# Design review of a nanobody against L-rhamnose mutarotase

## The starting design and how it sits

The starting design is a nanobody (VHH) directed at L-rhamnose mutarotase from Actinomycetes. All structures and binding outcomes described here come from computation, and none is a measurement.

Target sequence: MVQRYGMLIRLRPERREEYLRLHAAVWPAVERTLREANIRNFSIFLHDDLLFGYYEYVGEDHDADQARIAADPETQRWWKLTDPCQESLSPREGGAWWTPMEEVWHLAPESLVDEEAP

Starting design: EVQLLESGGGEVQPGGSLRLSCAASGFTGTHAFMSWYRQAPGKQREWVSTIKVTGTANYAESVKGRFTISRDNAKNTLYLQMSSLRAEDTAVYYCATSFGWSSMNDESGFDYWGQGTLVTVKP

The two are predicted to dock like this:
């Protein structure tokens, strides 16, 4: 079953150009680690100073796959570049760097329509 | 199963120092971030500090400049060096961890919590 994740973080305005430059050429090792952790369709959208992340997860143990991402040395080096560009929406309340979002609606893929044909 | 065990609490005079530790066991991977929370009797639990696997740290305003969070990724151990302690720092201090780079907005968003270690600051 595909699980969907949405999340928010603030982009520091003084680091906007660096953030965009970094994401124009994300390191292949970082991309490979995300794919191996069962992450699909990962997009980051920007409006004003808000970054909206969305991805789909096709694995069986999201926590274990998240820990695998965090253990990757190339991903850790990548995060040392992106962390200074970002600001948690809730740093004083603790917890997440990114703020998770509640999914309030989902339109199922048309593949369900194909299963009902003939 | 992951277990978190805090230690290093105790009684100290105002202006004193303490060093808290939190040992994580039962998991062979890397926690994306580790945090300290504290709860005084009759009050809500409050965030103290968080450190990411990268070493990036954030602090509550009430402790900034006085507390230093650190971690040893090889030992899966979290530390809190507390200095210039004040009476209002008296609380049970809890360790919390999460594996992901995103989590829930409340305390239930952390995957694991320790039992706590008591810090008492008395004149």
């Amino acid at each position: 079953m595909v699980q969907r994740y949405g999340m928010l973080i603030r982009l520091r305005p003084e680091r906007r150009e660096e953030y965009l430059r970094l994401h124009a050429a994300v390191w292949p090792a970082v991309e490979r680690t995300l794919r191996e952790a069962n992450i699909r369709n990962f997009s980051i959208f920007l409006h004003d100073d808000l970054l909206f992340g969305y991805y789909e997860y096709v694995g069986e143990d999201h926590d274990a796959d998240q820990a695998r991402i965090a253990a990757d040395p190339e991903t850790q080096r990548w995060w040392k570049l992106t962390d200074p560009c970002q600001e948690s929406l809730s740093p004083r309340e603790g917890g997440a760097w990114w703020t998770p979002m509640e999914e309030v609606w989902h339109l199922a893929p048309e593949s369900l329509v194909d299963e009902e044909a003939p | 199963e992951v277990q978190l065990l805090e230690s290093g609490g105790g009684e100290v005079q105002p202006g004193g120092s303490l060093r808290l530790s939190c040992a994580a066991s039962g998991f062979t991977g890397t926690h994306a971030f580790m945090s300290w929370y504290r709860q005084a009797p009759g009050k809500q639990r409050e965030w103290v500090s968080t450190i990411k696997v990268t070493g990036t740290a954030n602090y509550a305003e009430s402790v900034k400049g006085r507390f230093t969070i650190s971690r040893d990724n090889a030992k899966n151990t979290l530390y809190l060096q507390m200095s210039s302690l004040r009476a209002e720092d008296t609380a049970v201090y809890y360790c919390a961890t999460s594996f992901g780079w995103s989590s829930m907005n409340d305390e239930s968003g952390f995957d694991y919590w320790g039992q706590g270690t008591l810090v008492t600051v008395k004149p």

Residues are numbered sequentially along each chain, without an antibody numbering scheme.

All three binder loops meet the target. In CDR1, F27 rests on target A67, and T30 on target A70 and A71, a helical surface of small side chains. In CDR2, K52 lies against target W97 and V53 against target Q76 and W79, while T54 touches target W79 and K80 and hydrogen-bonds to target D83.

In CDR3, F99 covers target D63 and A67, F110 meets target G95, and D111 sits near the like charge of target D63. Binder W101 contacts target F42 and W98 and hydrogen-bonds with target Q66. The framework also takes part, with W47 lying along the target loop from R92 to G94 and Y37 hydrogen-bonding to the backbone of target G95.

Each variant makes one substitution in the working design, meaning the best design so far, and is compared with it.

## The binder loops along the target helices and W97

The first variant changes V to Y at position 53, where the CDR2 valine nestles against target Q76 and W79. The result is a large predicted loss, and valine stays. The variant cannot be placed reliably on the target, so its contacts are unknown. A tyrosine ring is probably too bulky for a site so close to the helix.

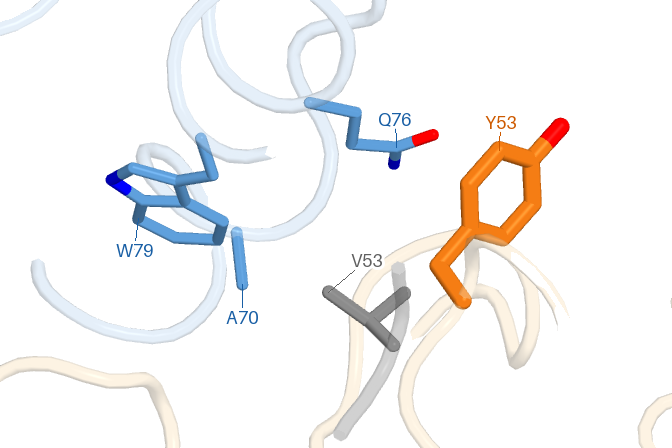
V to Y at position 53, with the old side chain in gray, the new one in orange, and target A70, Q76 and W79 in blue. These views use one predicted model apiece and draw its polar contacts as dashes; the text counts only contacts that most of the models share.

In CDR3, G to F at position 100 replaces a glycine that only grazes target Q66. Predicted binding is essentially unchanged, and the working design keeps glycine. The phenylalanine lies against target Q66 and W79, so there appears to be room for a ring. The added contact may be offset by a cost to the loop's conformation.

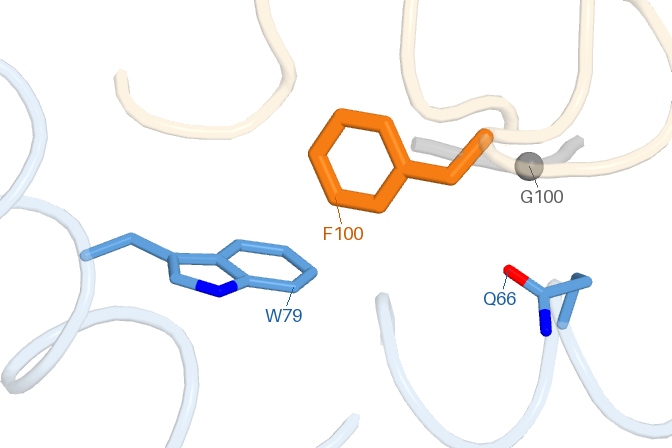
G to F at position 100, beside target Q66 and W79.

The substitution F to H at position 33 alters a CDR1 residue with no consistent target contact. It brings a large predicted loss and is set aside. No dependable binding arrangement emerges, and direct contacts do not explain the result. The phenylalanine may support the neighboring binder loops in a way that the smaller, more polar histidine cannot.

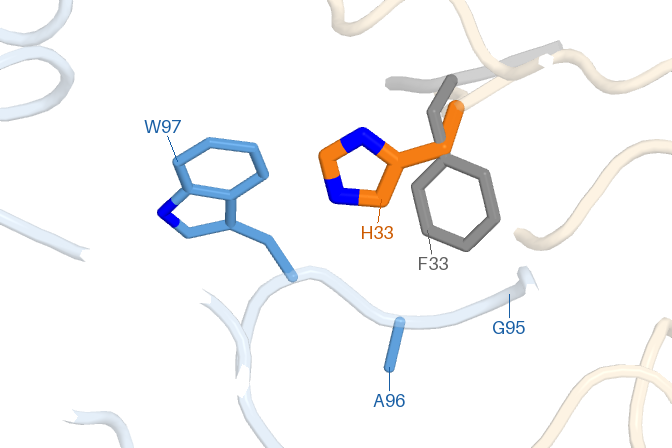
F to H at position 33, overlaid on the working design's pose near target G95, A96 and W97.

Binder T56 in CDR2 lightly touches target D83, and the next variant changes T to K at position 56. A large predicted loss follows, so threonine remains. The model finds no convincing placement for this variant. Although lysine could in principle pair with the aspartate, its long side chain may fit poorly where a short one sits.

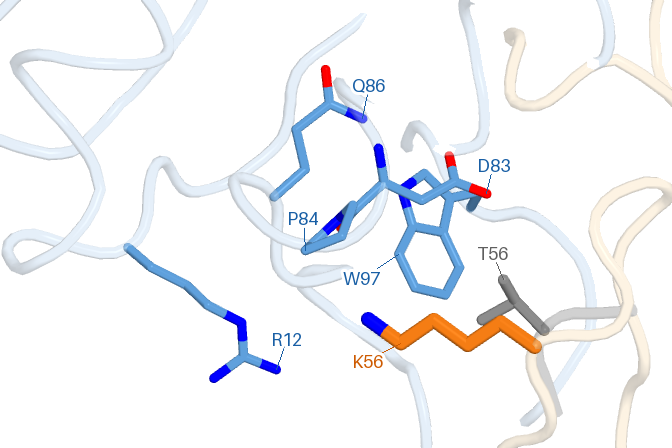
T to K at position 56, overlaid on the working design's pose near target R12, D83, P84, Q86 and W97.

With V to N at position 53, the valine against target Q76 and W79 gives way to a polar residue of similar size. The predicted loss is large, and valine is again retained. The complex has no well-defined geometry. Taken with the tyrosine result, this suggests that the site needs a side chain that is both compact and nonpolar.

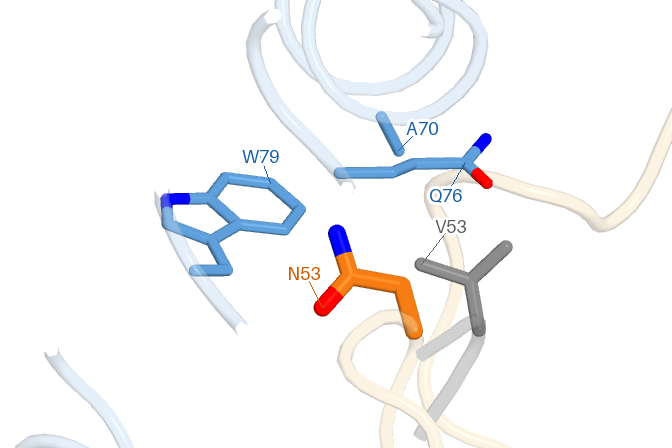
V to N at position 53, overlaid on the working design's pose near target A70, Q76 and W79.

Next door, K to Y at position 52 replaces the lysine that lies against target W97. The variant shows a large predicted loss and is dropped. Its position on the target is uncertain. An aromatic ring can be a good partner for tryptophan, but here the lysine's flexibility or positive charge seems to matter more.

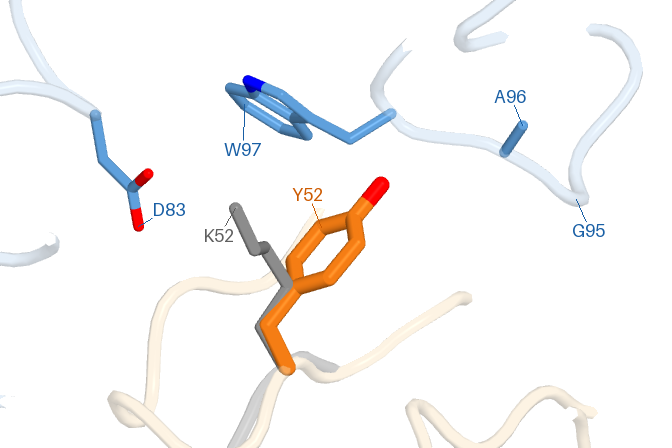
K to Y at position 52, overlaid on the working design's pose near target D83, G95, A96 and W97.

The substitution T to A at position 54 trims a CDR2 threonine that touches target W79 and K80 and hydrogen-bonds to target D83. The prediction stays about level, and threonine is kept. Alanine holds on to target W79 but gives up the other contacts, which suggests that the hydrogen bond contributes little net benefit in this design.

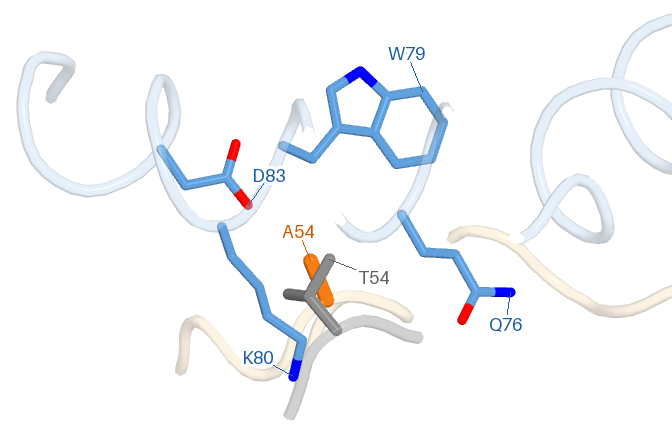
T to A at position 54, beside target Q76, W79, K80 and D83.

## CDR1 and the alanine-rich helix

Binder T30 sits against target A70 and A71, and this variant changes T to Y at position 30. The outcome is a predicted loss, leaving the working design as it is. No trustworthy model of the complex results. The alanines probably let the helix come close to the binder, with little space left for a large ring.

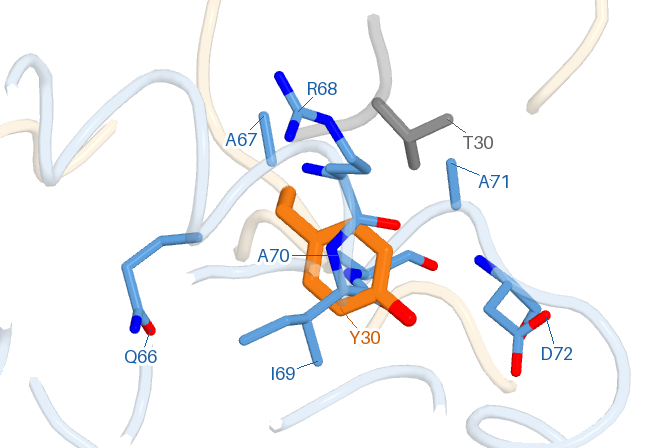
T to Y at position 30, overlaid on the working design's pose along target Q66 through D72.

The adjacent substitution, H to F at position 31, replaces a histidine that makes no lasting contact with the target. It gives a large predicted gain, and this variant becomes the working design. The phenylalanine itself only brushes target A70. Elsewhere, binder T30 gains a backbone-to-backbone hydrogen bond with target A67, while binder F27 loses its contact with that alanine. The likely benefit is indirect, with a nonpolar ring settling CDR1 into a shape that better matches the helix.

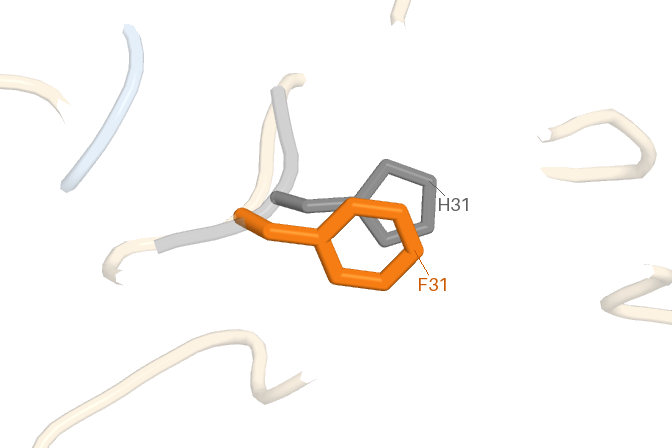
H to F at position 31, with no target residue near enough to be drawn.

## CDR2 beside target D83

With F31 now in the binder, T to N at position 54 replaces the threonine that contacts target W79 and K80 and hydrogen-bonds to target D83. This produces a large predicted loss and is not adopted. The variant has no reliable bound arrangement. Since alanine is tolerated in the starting design, the larger, polar amide is a likelier cause than the removal of threonine's hydroxyl.

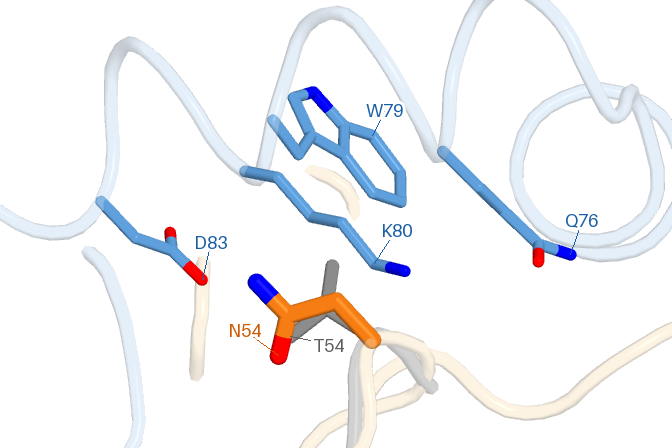
T to N at position 54, overlaid on the working design's pose near target Q76, W79, K80 and D83.

The change of T to E at position 56 puts an acidic side chain where threonine makes glancing contact with target D83. The predicted loss is large, and threonine stays. The binder's placement is unresolved. Repulsion from the aspartate may contribute, but lysine also loses here, so a poor fit for long, charged side chains better accounts for both variants.

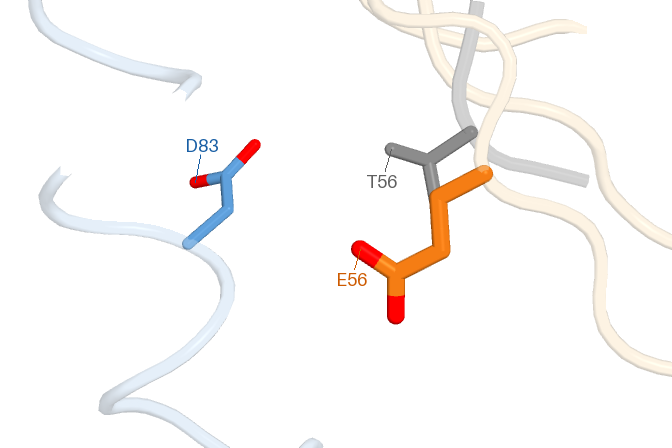
T to E at position 56, beside target D83.

## The target's aromatic surfaces

In CDR3, W to L at position 101 replaces a tryptophan that, in the working design, lies among target M7, F42, Y55 and W98. A large predicted loss results, and tryptophan is retained. The model cannot settle on a position for the variant. Leucine is also hydrophobic, but it probably lacks the reach and broad face needed to fill this largely aromatic site.

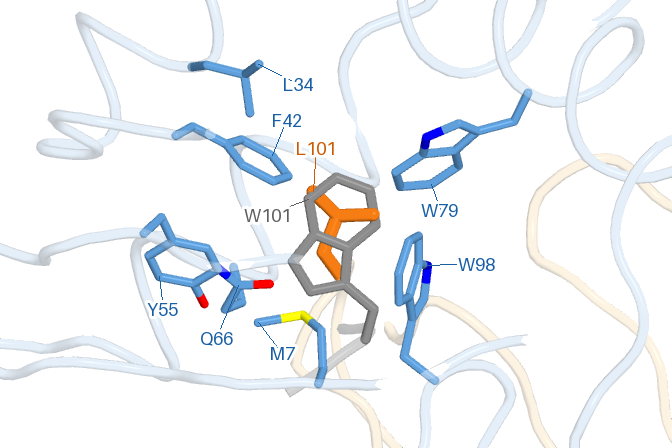
W to L at position 101, among target residues including M7, F42, Y55 and W98.

The substitution K to Y at position 52 returns, now in the binder carrying F31, where the lysine touches target W97 and forms a salt bridge with target D83. It registers a predicted loss and is not carried forward. The tyrosine contacts target A96 and W97 and hydrogen-bonds to the backbone of target G95. Binder F33 also picks up target G95, and binder W101 picks up target Q66. These additions apparently fail to repay the missing salt bridge.

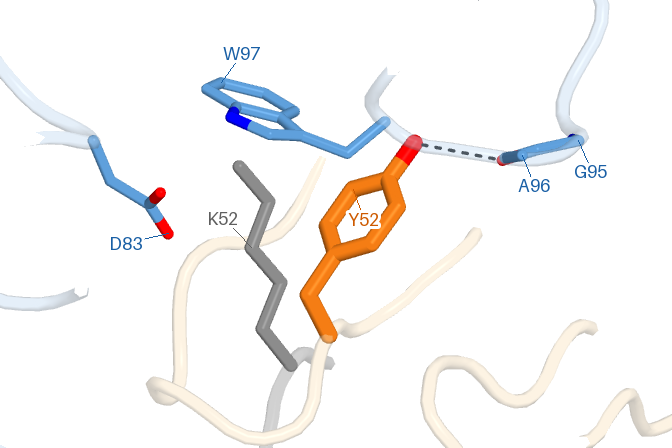
K to Y at position 52, beside target D83, G95, A96 and W97.

## CDR1 beside target A70

The variant with F to Y at position 31 adds a hydroxyl to the ring that skims target A70. The outcome is a large predicted loss, so phenylalanine remains. Tyrosine makes no consistent target contact, binder T30 loses its contact with target A70, and binder Y112 loses a hydrogen bond to target D63. As both histidine and tyrosine trail phenylalanine, the position may need a wholly nonpolar ring to hold the loops in place.

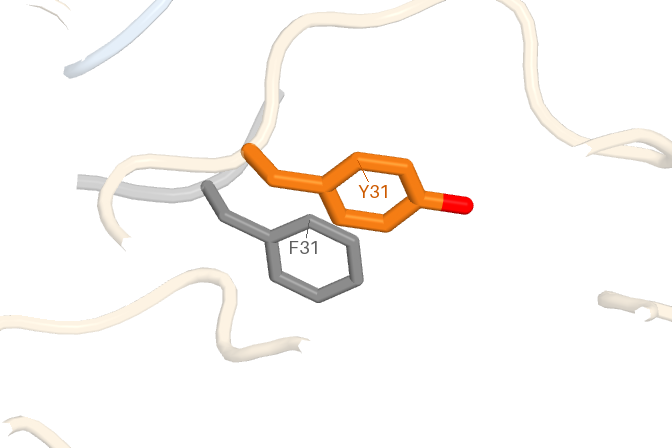
F to Y at position 31, with no target residue within drawing range.

Next, T to R at position 30 replaces the threonine that rests on target A70 and A71 and shares a backbone hydrogen bond with target A67. This variant is discarded after a large predicted loss. It yields no credible bound structure. As with tyrosine here, a large side chain probably keeps the loop from approaching the helix closely.

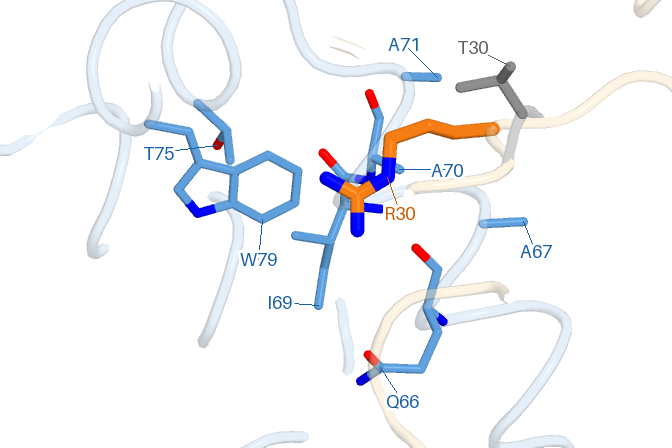
T to R at position 30, overlaid on the working design's pose near target residues including A67, A70, A71 and W79.

## CDR2 around target W79, D83 and W97

The substitution T to Q at position 54 lengthens the residue that meets target W79 and K80 and hydrogen-bonds to target D83. The prediction is a large loss, and threonine is kept. Glutamine preserves the contact with target K80 and the bond to target D83, but no longer touches target W79. Alanine does the reverse at no evident cost, so a compact fit against the tryptophan seems more important than the hydrogen bond.

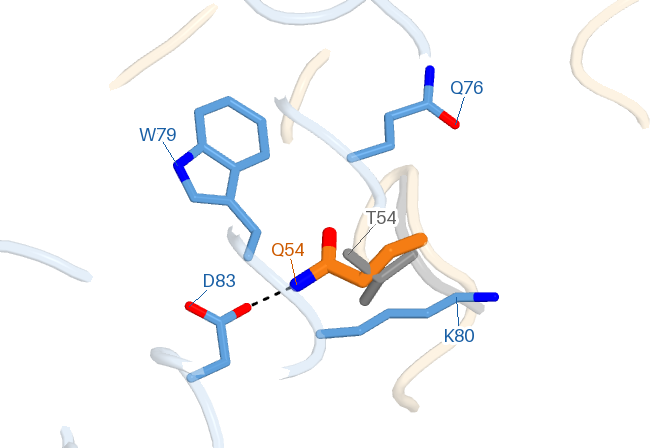
T to Q at position 54, beside target Q76, W79, K80 and D83.

The change of K to R at position 52 replaces the lysine that lies on target W97 and pairs with the charge of target D83. A predicted gain follows, making this the working design. Arginine keeps both interactions and also presses against target D83, as binder T54 now does too. Its flat, positively charged guanidinium group probably suits a site bordered by a carboxylate and an aromatic ring.

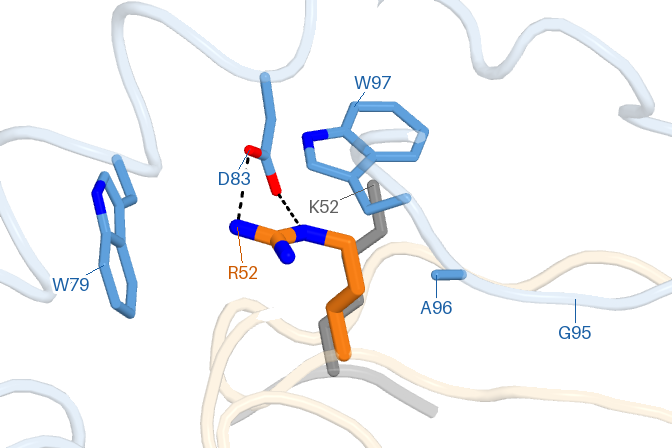
K to R at position 52, beside target W79, D83, G95, A96 and W97.

## The interface as a whole

The best design overall carries H to F at position 31 and K to R at position 52. It shows a large predicted gain over the start, and its interface is modelled with confidence.

Final design: EVQLLESGGGEVQPGGSLRLSCAASGFTGTFAFMSWYRQAPGKQREWVSTIRVTGTANYAESVKGRFTISRDNAKNTLYLQMSSLRAEDTAVYYCATSFGWSSMNDESGFDYWGQGTLVTVKP

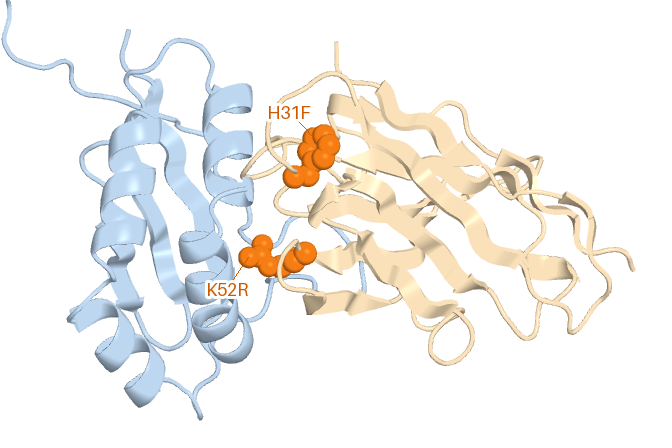
The whole final complex, with the target in pale blue, the binder in pale orange, and the side chains that differ from the start as orange spheres.

In this model, binder R52, T54 and T56 converge on target D83, while binder A32, V53 and T54 gather around target W79. In CDR3, W101 contacts target M7 and Y55, M104 lies along target P100 to E102, and Y112 hydrogen-bonds to target D63. Binder D111 remains near the like charge of target D63, a pairing that no variant tests. The contacts of binder W47, F99 and F110 also persist untested.

For CDR1, the predictions favor a compact threonine at position 30 against the target's alanine-rich helix, and phenylalanine at positions 31 and 33. Both rings make little direct contact and probably act by shaping the binder. For CDR2, they favor a positive charge at position 52, with arginine ahead of lysine, a small nonpolar valine at 53, and short side chains at 54 and 56. For CDR3, they favor tryptophan over leucine at 101 in the target's hydrophobic site, while position 100 accepts glycine or phenylalanine about equally.

The predictions argue against bulky side chains at binder positions 30 and 53, amides at 53 and 54, long charged residues at 56, more polar rings at 31 and 33, and trading the positive charge at 52 for extra aromatic contact.